Designing an antibody against a Rotaria F-box protein

How can an antibody cover exposed hydrophobic side chains while satisfying the charged groups around them? That is the problem at this site on an F-box domain-containing protein from Rotaria sp. Silwood2, where phenylalanines and leucines lie among aspartates and lysines. All structures and outcomes here are computed predictions, not laboratory measurements.

Target: MSERKCQKTTQINEENRILNTTTITKFEHLPNELILTCFTYFDFYRLYEIFFGLNQHLNELILNQAKIYINLCSIPHGKFLTFCFKLNQLTTIGKNYPLSIQTWDEDKFNLILNDDFTKDKFSKLKSLSISNIKVSTLTDILFDETTKLYETLERLSLENEISGEDYEIEGKSQSNE

Starting antibody Fv: VH: EVKLVESEGGLVQPGSSMKFSCTASGFKLKRYFMAWVRQVPGKGLEWVANILGYNGDADYLDSLKSRFIISRDNAKNILYLQMSSLKSEDTATYYCARISVMGIFDYWGQGTTLTVSS VL: DIVMTQSQKFMSTSVGDRVSVTCKASQNIEDFLAWYQQKPGQSPKALIYSASIRASGVPDRFTGSGSGTDFTLTINNVQSEDLAYFCQQFNDNSFTFGGGTKLEIK

Folding the sequences together gives this model.
């Protein structure tokens, strides 16, 4: 379900539906199943920033029931530590764990999968979608003895791209090693 | 056994340049946030700069941004701080540190002292 | 820029006492706050993160509390050591420290 559909459900302002707008419908009054379906269209950073703290009901859904998807490339500059802080709270205060990681940012990927505060939070990770990440980094993380992701991961998507921009970005990154 | 060892400090004149290095052992420097933090004698601690991983994404204390450059050599596992146009207020003990994802400095070097005196 | 203020630079106390060290932020920092201990001639050591959570290996005599702008480090059963304590916040990958509070053991 798209973000616009969820917004449309919580903010009914179409003129040809005036009869429906006489009853003010708020997002948090929807059935939990529909709220959770809307949540699946957000990565964790945006899910938390938009919905967490609006009321206790939404917090409870995020902390205990929402499917948690991580996109490391959607995190704004300067917000990565804030993201990690919130991720840690999710798994220590709630009983919810990330299901997937999508990224082409090797630095952030390396950090969250190796840091002592976060690496053990991926015991329920089912899907990993990555590109432009060195095989040695991926191998080290997949076969880490603490997490043993190779035993629990259900989907691994790898993407190799070749372009002028991709070559220049990749070349600069590799030359810095 | 995480260990961070800064290079020797020094005494320099105002306007000079200086470069500190920090050798890391027990972990791969490229996998972590690394930082420089300084402590002015008789005053508190001041974060100088941090850097993450391969891309060298760096953040600086605004007042130092034009004069200080954080960098690293991931193959040698060494973090650097290049300081230029040094002023007397840059006199401090400089620490190499690792930043955890919880926003804390969890490992520190022993510190190295820069004195800027005319 | 966020300013972290520790209003007491020195506090006198005795071994075995309970002491509270305070830290105030110039704006709301939620619970993005850490506490450090520093012994003379040594580098700092993290005690508390997330305002109230003890770092690994830190004794339970250290307790952090507060949120928003007002934070407290409580030290029970003060030991016979000349130590400094300071707070630190992070926001948008920027870090600011308080000026520190030094305990003087009588």
């Amino acid at each position: 379900m798209s973000e616009r559909k969820c917004q449309k459900t919580t903010q009914i302002n179409e003129e040809n539906r005036i009869l429906n707008t006489t009853t003010i419908t708020k997002f948090e009054h929807l059935p939990n199943e529909l709220i959770l379906t809307c949540f699946t269209y957000f990565d964790f950073y945006r899910l938390y920033e938009i919905f967490f703290g609006l009321n206790q009901h939404l917090n409870e859904l995020i902390l205990n029931q929402a499917k948690i998807y991580i996109n490391l490339c959607s995190i704004p500059h300067g917000k990565f530590l804030t993201f990690c802080f919130k991720l840690n709270q999710l798994t220590t205060i709630g009983k919810n764990y990330p299901l997937s990681i999508q990224t082409w940012d090797e630095d952030k990927f390396n950090l969250i999968l190796n840091d002592d505060f976060t690496k053990d939070k991926f015991s329920k990770l089912k899907s990993l979608s990555i590109s432009n990440i060195k095989v040695s980094t991926l191998t080290d993380i997949l076969f880490d003895e603490t997490t043993k992701l190779y035993e629990t991961l259900e989907r691994l998507s790898l993407e190799n791209e070749i372009s002028g921009e991709d070559y220049e970005i990749e070349g600069k990154s590799q030359s810095n090693e | 056994e995480v260990k961070l060892v800064e290079s020797e400090g020094g005494l320099v004149q105002p306007g000079s340049s200086m470069k500190f290095s920090c050798t890391a052992s027990g972990f791969k420097l490229k996998r972590y946030f690394m930082a420089w933090v300084r402590q002015v004698p008789g005053k508190g601690l001041e974060w100088v700069a941090n850097i993450l991983g391969y891309n060298g994404d760096a953040d600086y204390l605004d007042s130092l941004k034009s004069r200080f450059i954080i960098s690293r050599d991931n193959a040698k596992n060494i973090l650097y701080l290049q300081m230029s146009s040094l002023k007397s207020e840059d006199t401090a003990t400089y620490y190499c540190a690792r930043i955890s994802v919880m926003g804390i400095f969890d490992y520190w070097g022993q510190g190295t002292t820069l004195t800027v005196s005319s | 820029d966020i300013v972290m203020t520790q209003s007491q630079k020195f506090m006198s106390t005795s071994v075995g006492d309970r002491v509270s060290v305070t830290c105030k932020a110039s704006q709301n920092i939620e619970d993005f706050l850490a506490w450090y201990q520093q012994k003379p001639g040594q580098s700092p050591k993290a005690l508390i993160y997330s305002a109230s959570i003890r770092a690994s290996g830190v004794p339970d005599r250290f307790t952090g509390s507060g949120s928003g702008t007002d934070f407290t480090l409580t030290i029970n059963n003060v030991q016979s050591e000349d130590l400094a304590y300071f707070c630190q916040q992070f926001n948008d990958n920027s870090f600011t420290f308080g000026g520190g509070t030094k305990l003087e053991i009588k």

H: and L: mark the binder's heavy and light chains, each numbered sequentially; unprefixed residues are the target's. Each mutant is made from and compared with the incumbent, the best design so far.

1. Q: What does H:Ser100Asn/L:Phe90Asp do? A: It ranks far lower. In the starting design, CDR-H3's H:Ser100 rests on Phe117 and CDR-L3's L:Phe90 covers Leu81 and Phe85. The mutant yields no reliable pose, though a carboxylate facing that hydrophobic pair is a plausible cause.

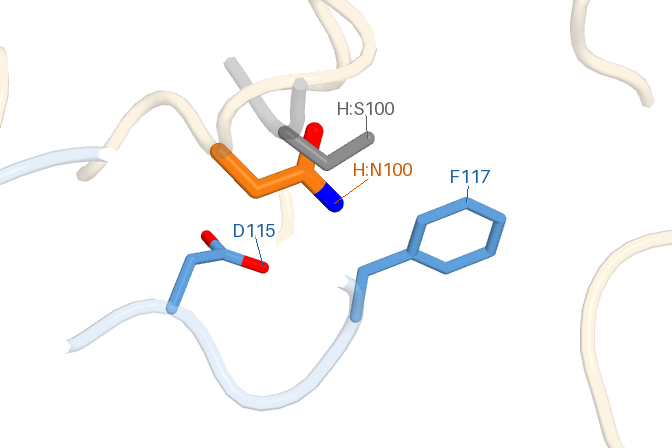
H:Ser100Asn near Asp115 and Phe117, with the old side chain gray, the new one orange and target residues blue. In every panel, a dashed line is a polar contact in that particular model; a bond that most other predictions lack is treated as absent in the text.

2. Q: How does H:Phe33Tyr/H:Gly53His/L:Ser50Ile fare? A: Predicted affinity decreases. H:Tyr33 and L:Ile50 keep their predecessors' partners, and H:His53 gains a hydrogen bond to Asp107. However, H:Tyr54 leaves Glu106, and H:Asn55 and H:Asp59 lose hydrogen bonds, suggesting that replacing glycine disturbs CDR-H2.

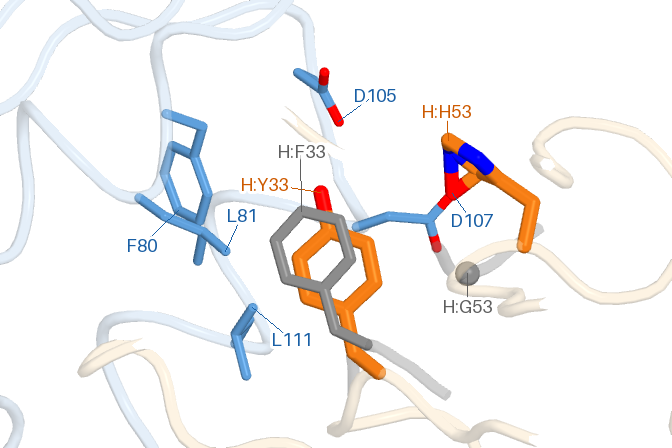
H:Phe33Tyr/H:Gly53His with Phe80, Leu81, Asp107 and Leu111.

3. Q: What about H:Arg31Asp/H:Tyr32His in CDR-H1? A: This mutant ranks higher and becomes the incumbent. H:Asp31 gives up arginine's salt bridge to Asp140 but hydrogen-bonds to Asn110, while H:His32, like the tyrosine, only grazes the target. The pose shifts and H:Arg98 pairs with Asp116, which may outweigh the lost contacts.

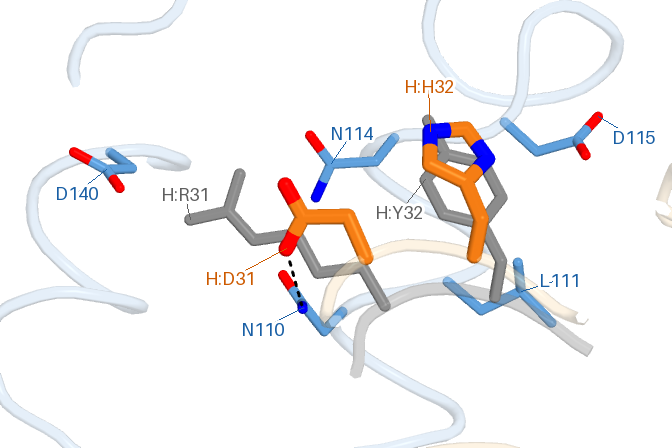
H:Arg31Asp/H:Tyr32His with Asn110, Asn114 and Asp140.

4. Q: What follows from H:Phe33Tyr/H:Asp57Asn? A: Predicted affinity is essentially unchanged, and the incumbent stays. H:Tyr33 adds Phe80 to its Leu81 and Leu111 contacts, while H:Asn57 removes a negative charge near Asp107 without finding a partner. These apparent benefits bring no net gain in the shifted pose.

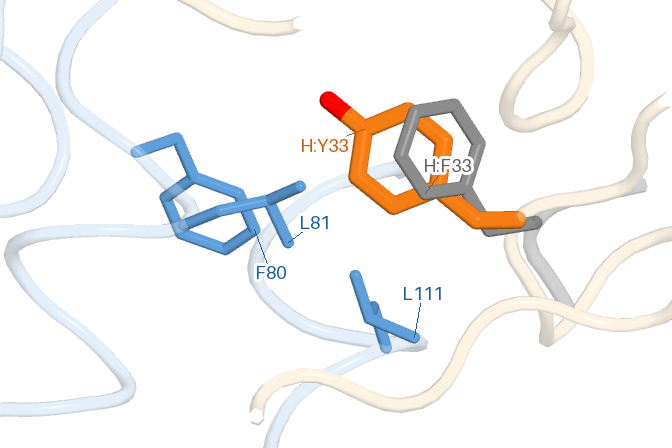
H:Phe33Tyr with Phe80, Leu81 and Leu111.

5. Q: How does H:Lys28Thr/H:Leu29Phe compare? A: It is expected to be a weaker binder. H:Lys28 only brushes Asp140, and neither new CDR-H1 residue holds a target contact. Losing that charge may matter, but the contacts, which even improve elsewhere, do not explain the result.

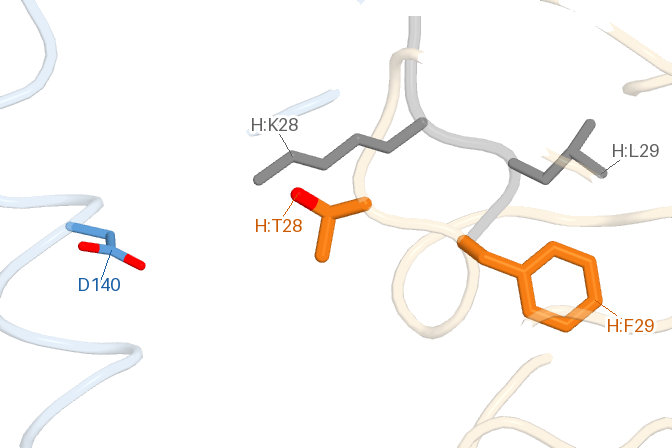
H:Lys28Thr/H:Leu29Phe near Asp140.

6. Q: What happens with H:Tyr54Glu/L:Tyr49Thr/L:Phe95Arg? A: Predicted affinity decreases sharply. H:Tyr54 lies against Lys134, whereas glutamate brings negative charge close to Glu106 and Asp107. L:Thr49 still reaches Phe117, but L:Arg95 largely abandons phenylalanine's hold on Leu81, as does L:Phe90 in the altered pose. Repulsion and lost hydrophobic cover probably both contribute.

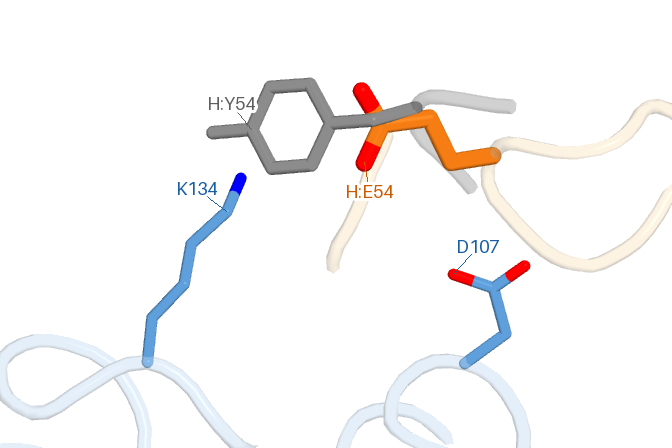
H:Tyr54Glu with Asp107 and Lys134.

7. Q: Where does H:Tyr107Phe/L:Tyr49Arg/L:Phe90Leu land? A: It ranks lower. L:Leu90 keeps Leu81 but loses Phe85, suggesting that the ring's reach matters. L:Arg49 still lies on Phe117, while H:Phe107 loses tyrosine's glancing contact with Asp116.

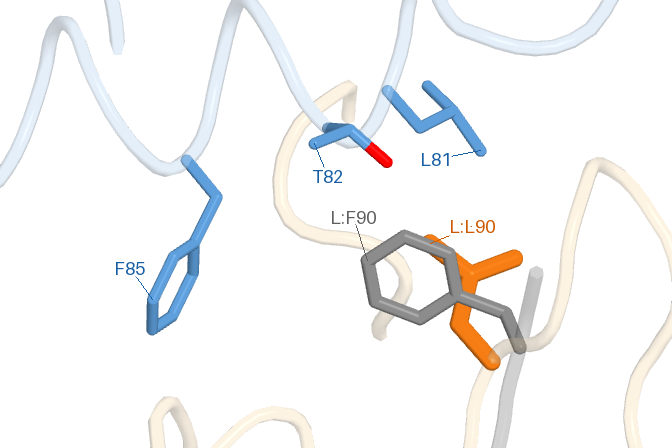
L:Phe90Leu with Leu81, Thr82 and Phe85.

8. Q: What does H:Val101Ile/H:Ile104Arg do to CDR-H3? A: The pair is expected to reduce affinity. H:Ile101 loses valine's contact with Leu111 and its backbone hydrogen bond to Asp115, perhaps because the space is tight. Arginine at H:104 gives up isoleucine's nonpolar contact with Phe117 and finds no replacement.

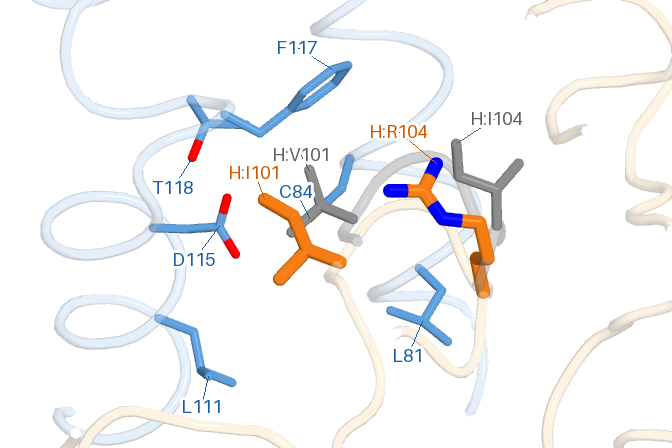
H:Val101Ile/H:Ile104Arg with Cys84, Leu111, Asp115 and Phe117.

9. Q: And H:Leu52Ile/H:Gly103Tyr? A: This mutant ranks lower. H:Ile52 retreats from leucine's contacts with Asp107 and Leu111. Unlike glycine, H:Tyr103 presses on Leu81 and hydrogen-bonds to its backbone, but the pose moves and L:Phe95 loses Leu81, so the new ring may simply displace an existing one.

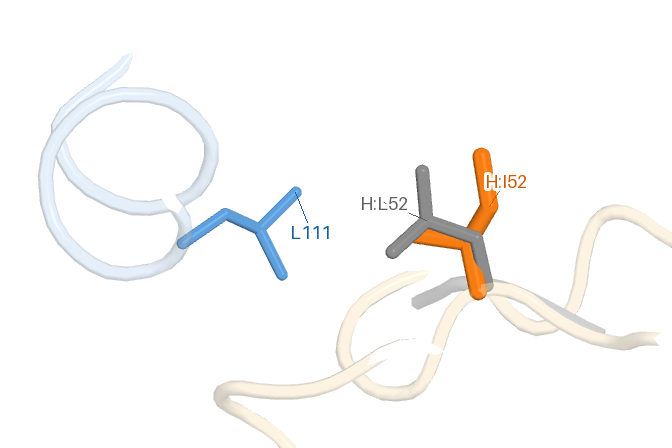
H:Leu52Ile near Leu111, with the old binder overlaid on the new pose.

10. Q: What is the effect of H:Arg98Glu/L:Asp31Tyr? A: Predicted affinity decreases. Reversing the charge at H:98 exchanges a salt bridge to Asp116 for likely repulsion from Asp115, and H:Val101 slips off Leu111. L:Tyr31 merely retains aspartate's contact with Phe85.

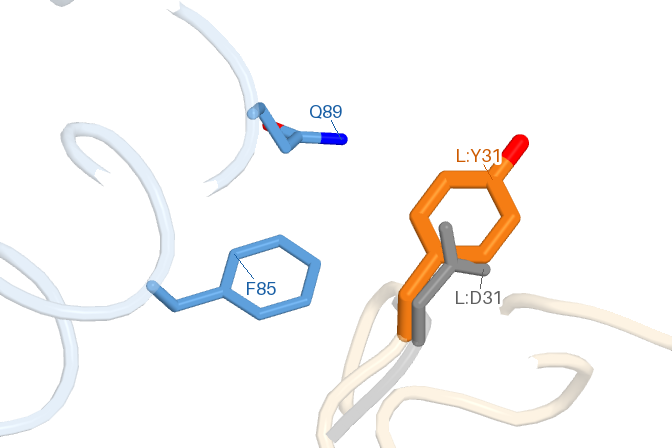
L:Asp31Tyr with Phe85 and Gln89.

11. Q: How does L:Phe32Val/L:Tyr49Glu/L:Asp92Asn perform? A: It is expected to be a much weaker binder. The shorter L:Val32 loses Thr82, L:Glu49 leaves Phe117, and L:Asn92 turns a salt bridge with Lys79 into a hydrogen bond. The pose also changes, separating H:Arg98 from Asp116, so the damage appears widespread.

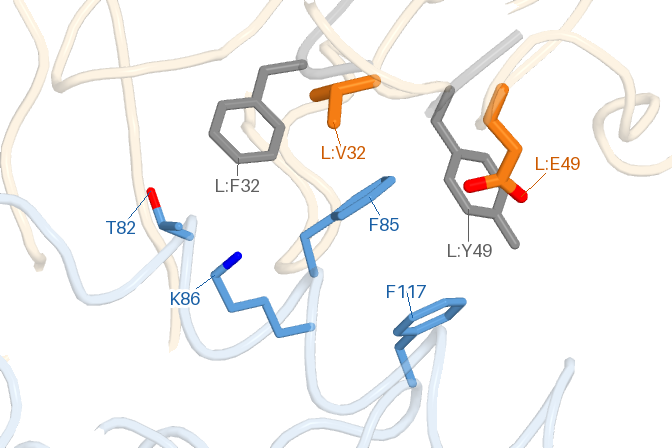
L:Phe32Val/L:Tyr49Glu with Thr82, Phe85 and Phe117.

12. Q: What comes of H:Leu52Asp/H:Met102Leu/H:Asp106His? A: These mutations are expected to enhance affinity and are carried forward. In CDR-H3, H:Leu102 trades methionine's Phe85 contact for Cys84, and H:His106 settles against Phe117, which aspartate hardly reached. In the new pose, H:Tyr54 hydrogen-bonds to Glu106. These gains may offset placing H:Asp52 near the like-charged Asp107.

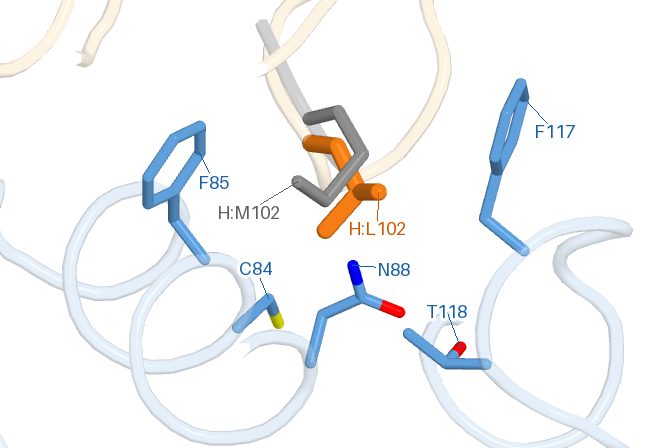
H:Met102Leu with Cys84, Phe85, Asn88 and Phe117.

13. Q: What does L:Tyr49Val/L:Ser50Phe bring? A: It ranks far lower. L:Val49, in the framework, still meets Phe117 with a smaller side chain, while L:Phe50 lies on Asn88 instead of serine's partner, Phe85. L:Glu30 also loses a salt bridge to Lys86. Moving the ring along by one position may spoil the fit despite new heavy-chain contacts.

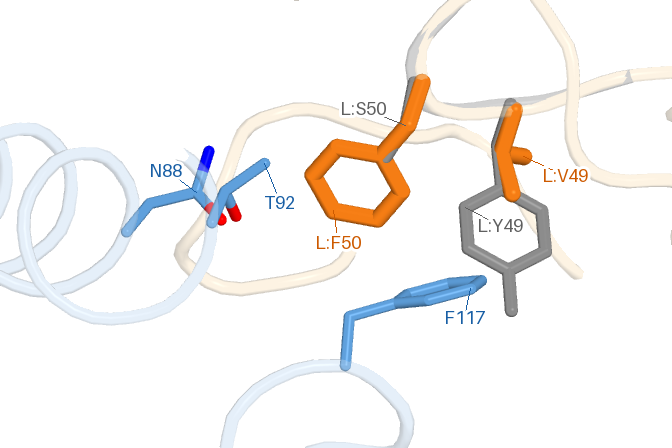
L:Tyr49Val/L:Ser50Phe with Asn88, Thr92 and Phe117, the old binder overlaid on the new pose.

14. Q: How about H:Ile99Leu/L:Asp31Lys/L:Phe32Lys? A: Predicted affinity increases, making this the incumbent. Both CDR-L1 lysines keep contact with Phe85, presumably through their hydrocarbon stems, and L:Lys32 hydrogen-bonds to Thr82, although contacts with Lys86 and Gln89 go. H:Leu99 just reaches Asp115. New hydrogen bonds from H:Ser100 to Asp115 and L:Ser50 to Asn88 may also help.

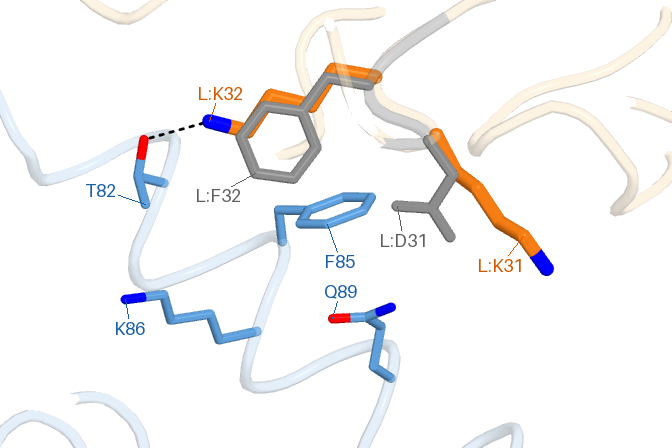
L:Asp31Lys/L:Phe32Lys with Thr82, Phe85, Lys86 and Gln89.

15. Q: What results from H:Ser100Lys/H:His106Val? A: The pair is expected to reduce affinity greatly. H:Lys100 swaps serine's hydrogen bond to Asp115 for a salt bridge to Asp116, while H:Val106 nearly loses Phe117. H:Val101 comes off Phe80 and Leu111, and H:Leu102 off Thr118, suggesting that the bridge cannot pay for a poorly seated loop.

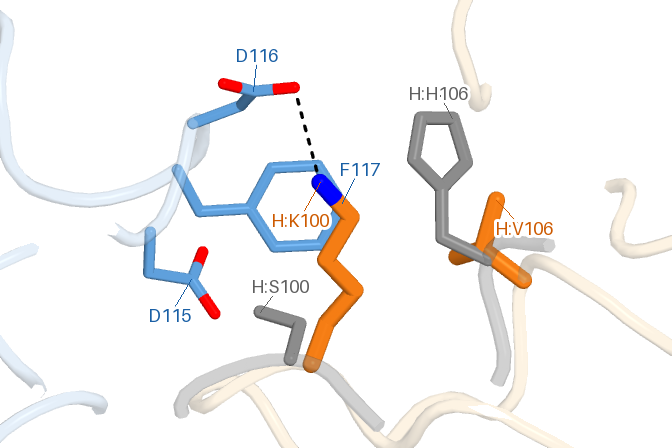
H:Ser100Lys/H:His106Val with Asp115, Asp116 and Phe117.

16. Q: Where does H:Tyr54Arg/L:Tyr49Lys/L:Ser50His stand? A: Far lower in the ranking. It replaces the tyrosine bonded to Glu106, the tyrosine on Phe117 and the serine bonded to Asn88. Arginine might seem suited to acidic neighbors, but no dependable pose emerges to show what goes amiss.

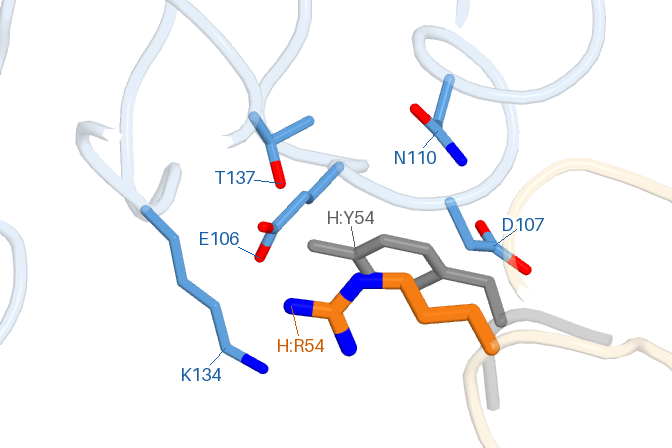
H:Tyr54Arg near Glu106, Asp107 and Asn110, with the mutant overlaid on the incumbent's pose.

17. Q: What does H:Asp52Asn/H:Ser100Tyr/L:Phe90Pro change? A: Predicted affinity decreases steeply. H:Asn52 removes the like charge beside Asp107, but L:Pro90 forfeits Leu81 and Phe85. H:Tyr100 spreads across Asp115, Asp116 and Phe117 without serine's hydrogen bond, and neighboring CDR-H3 residues lose contacts, again suggesting crowding.

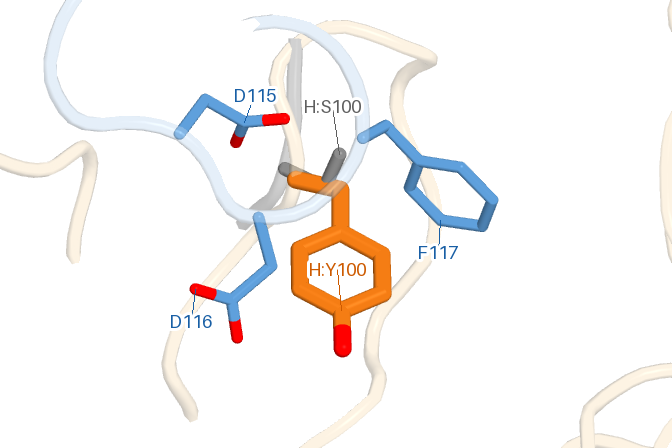
H:Ser100Tyr with Asp115, Asp116 and Phe117.

The best design is mutant 14, which also carries the mutations of mutants 3 and 12. It ranks far higher than the start, and its interface is predicted with confidence.

Final Fv: VH: EVKLVESEGGLVQPGSSMKFSCTASGFKLKDHFMAWVRQVPGKGLEWVANIDGYNGDADYLDSLKSRFIISRDNAKNILYLQMSSLKSEDTATYYCARLSVLGIFHYWGQGTTLTVSS VL: DIVMTQSQKFMSTSVGDRVSVTCKASQNIEKKLAWYQQKPGQSPKALIYSASIRASGVPDRFTGSGSGTDFTLTINNVQSEDLAYFCQQFNDNSFTFGGGTKLEIK

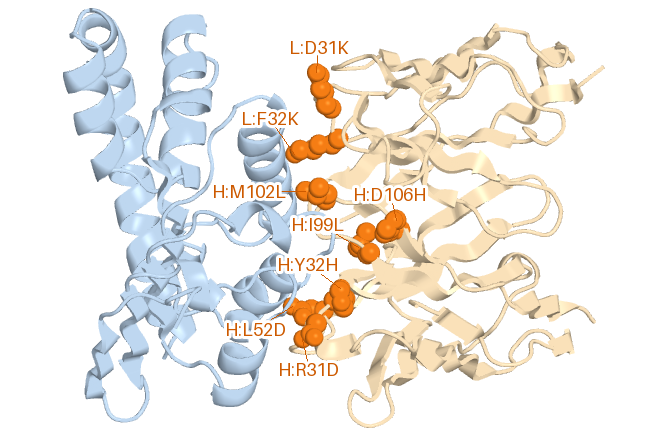
The final complex, with the target pale blue, the binder pale orange and side chains that differ from the start as orange spheres.

What does this target want? The predictions favor hydrophobic cover for its nonpolar side chains: L:Phe90 and L:Phe95 on Leu81, H:Phe33 and H:Val101 on Phe80 and Leu111, and H:Leu102, H:Ile104, H:His106 and L:Tyr49 around Phe117. Phe85 accepts lysines at L:31 and L:32 alongside the ring of L:Phe90.

Around this core, they favor well-placed polar partners: H:Arg98 for Asp116, H:Lys28 for Asp140, H:Asp31 for Asn110, H:Tyr54 for Glu106 and L:Asp92 near Lys79 and Thr82. Small serines suit H:100 and L:50, where they bond to Asp115 and Asn88.

They disfavor enlarging those serines, replacing L:Tyr49, L:Phe90 or H:Tyr54, and putting acid at H:98. Like charges are not always prohibitive, as H:Asp52 shows, and a new bond may not repay lost packing. Because every mutant combines mutations, these preferences for individual positions remain inferences.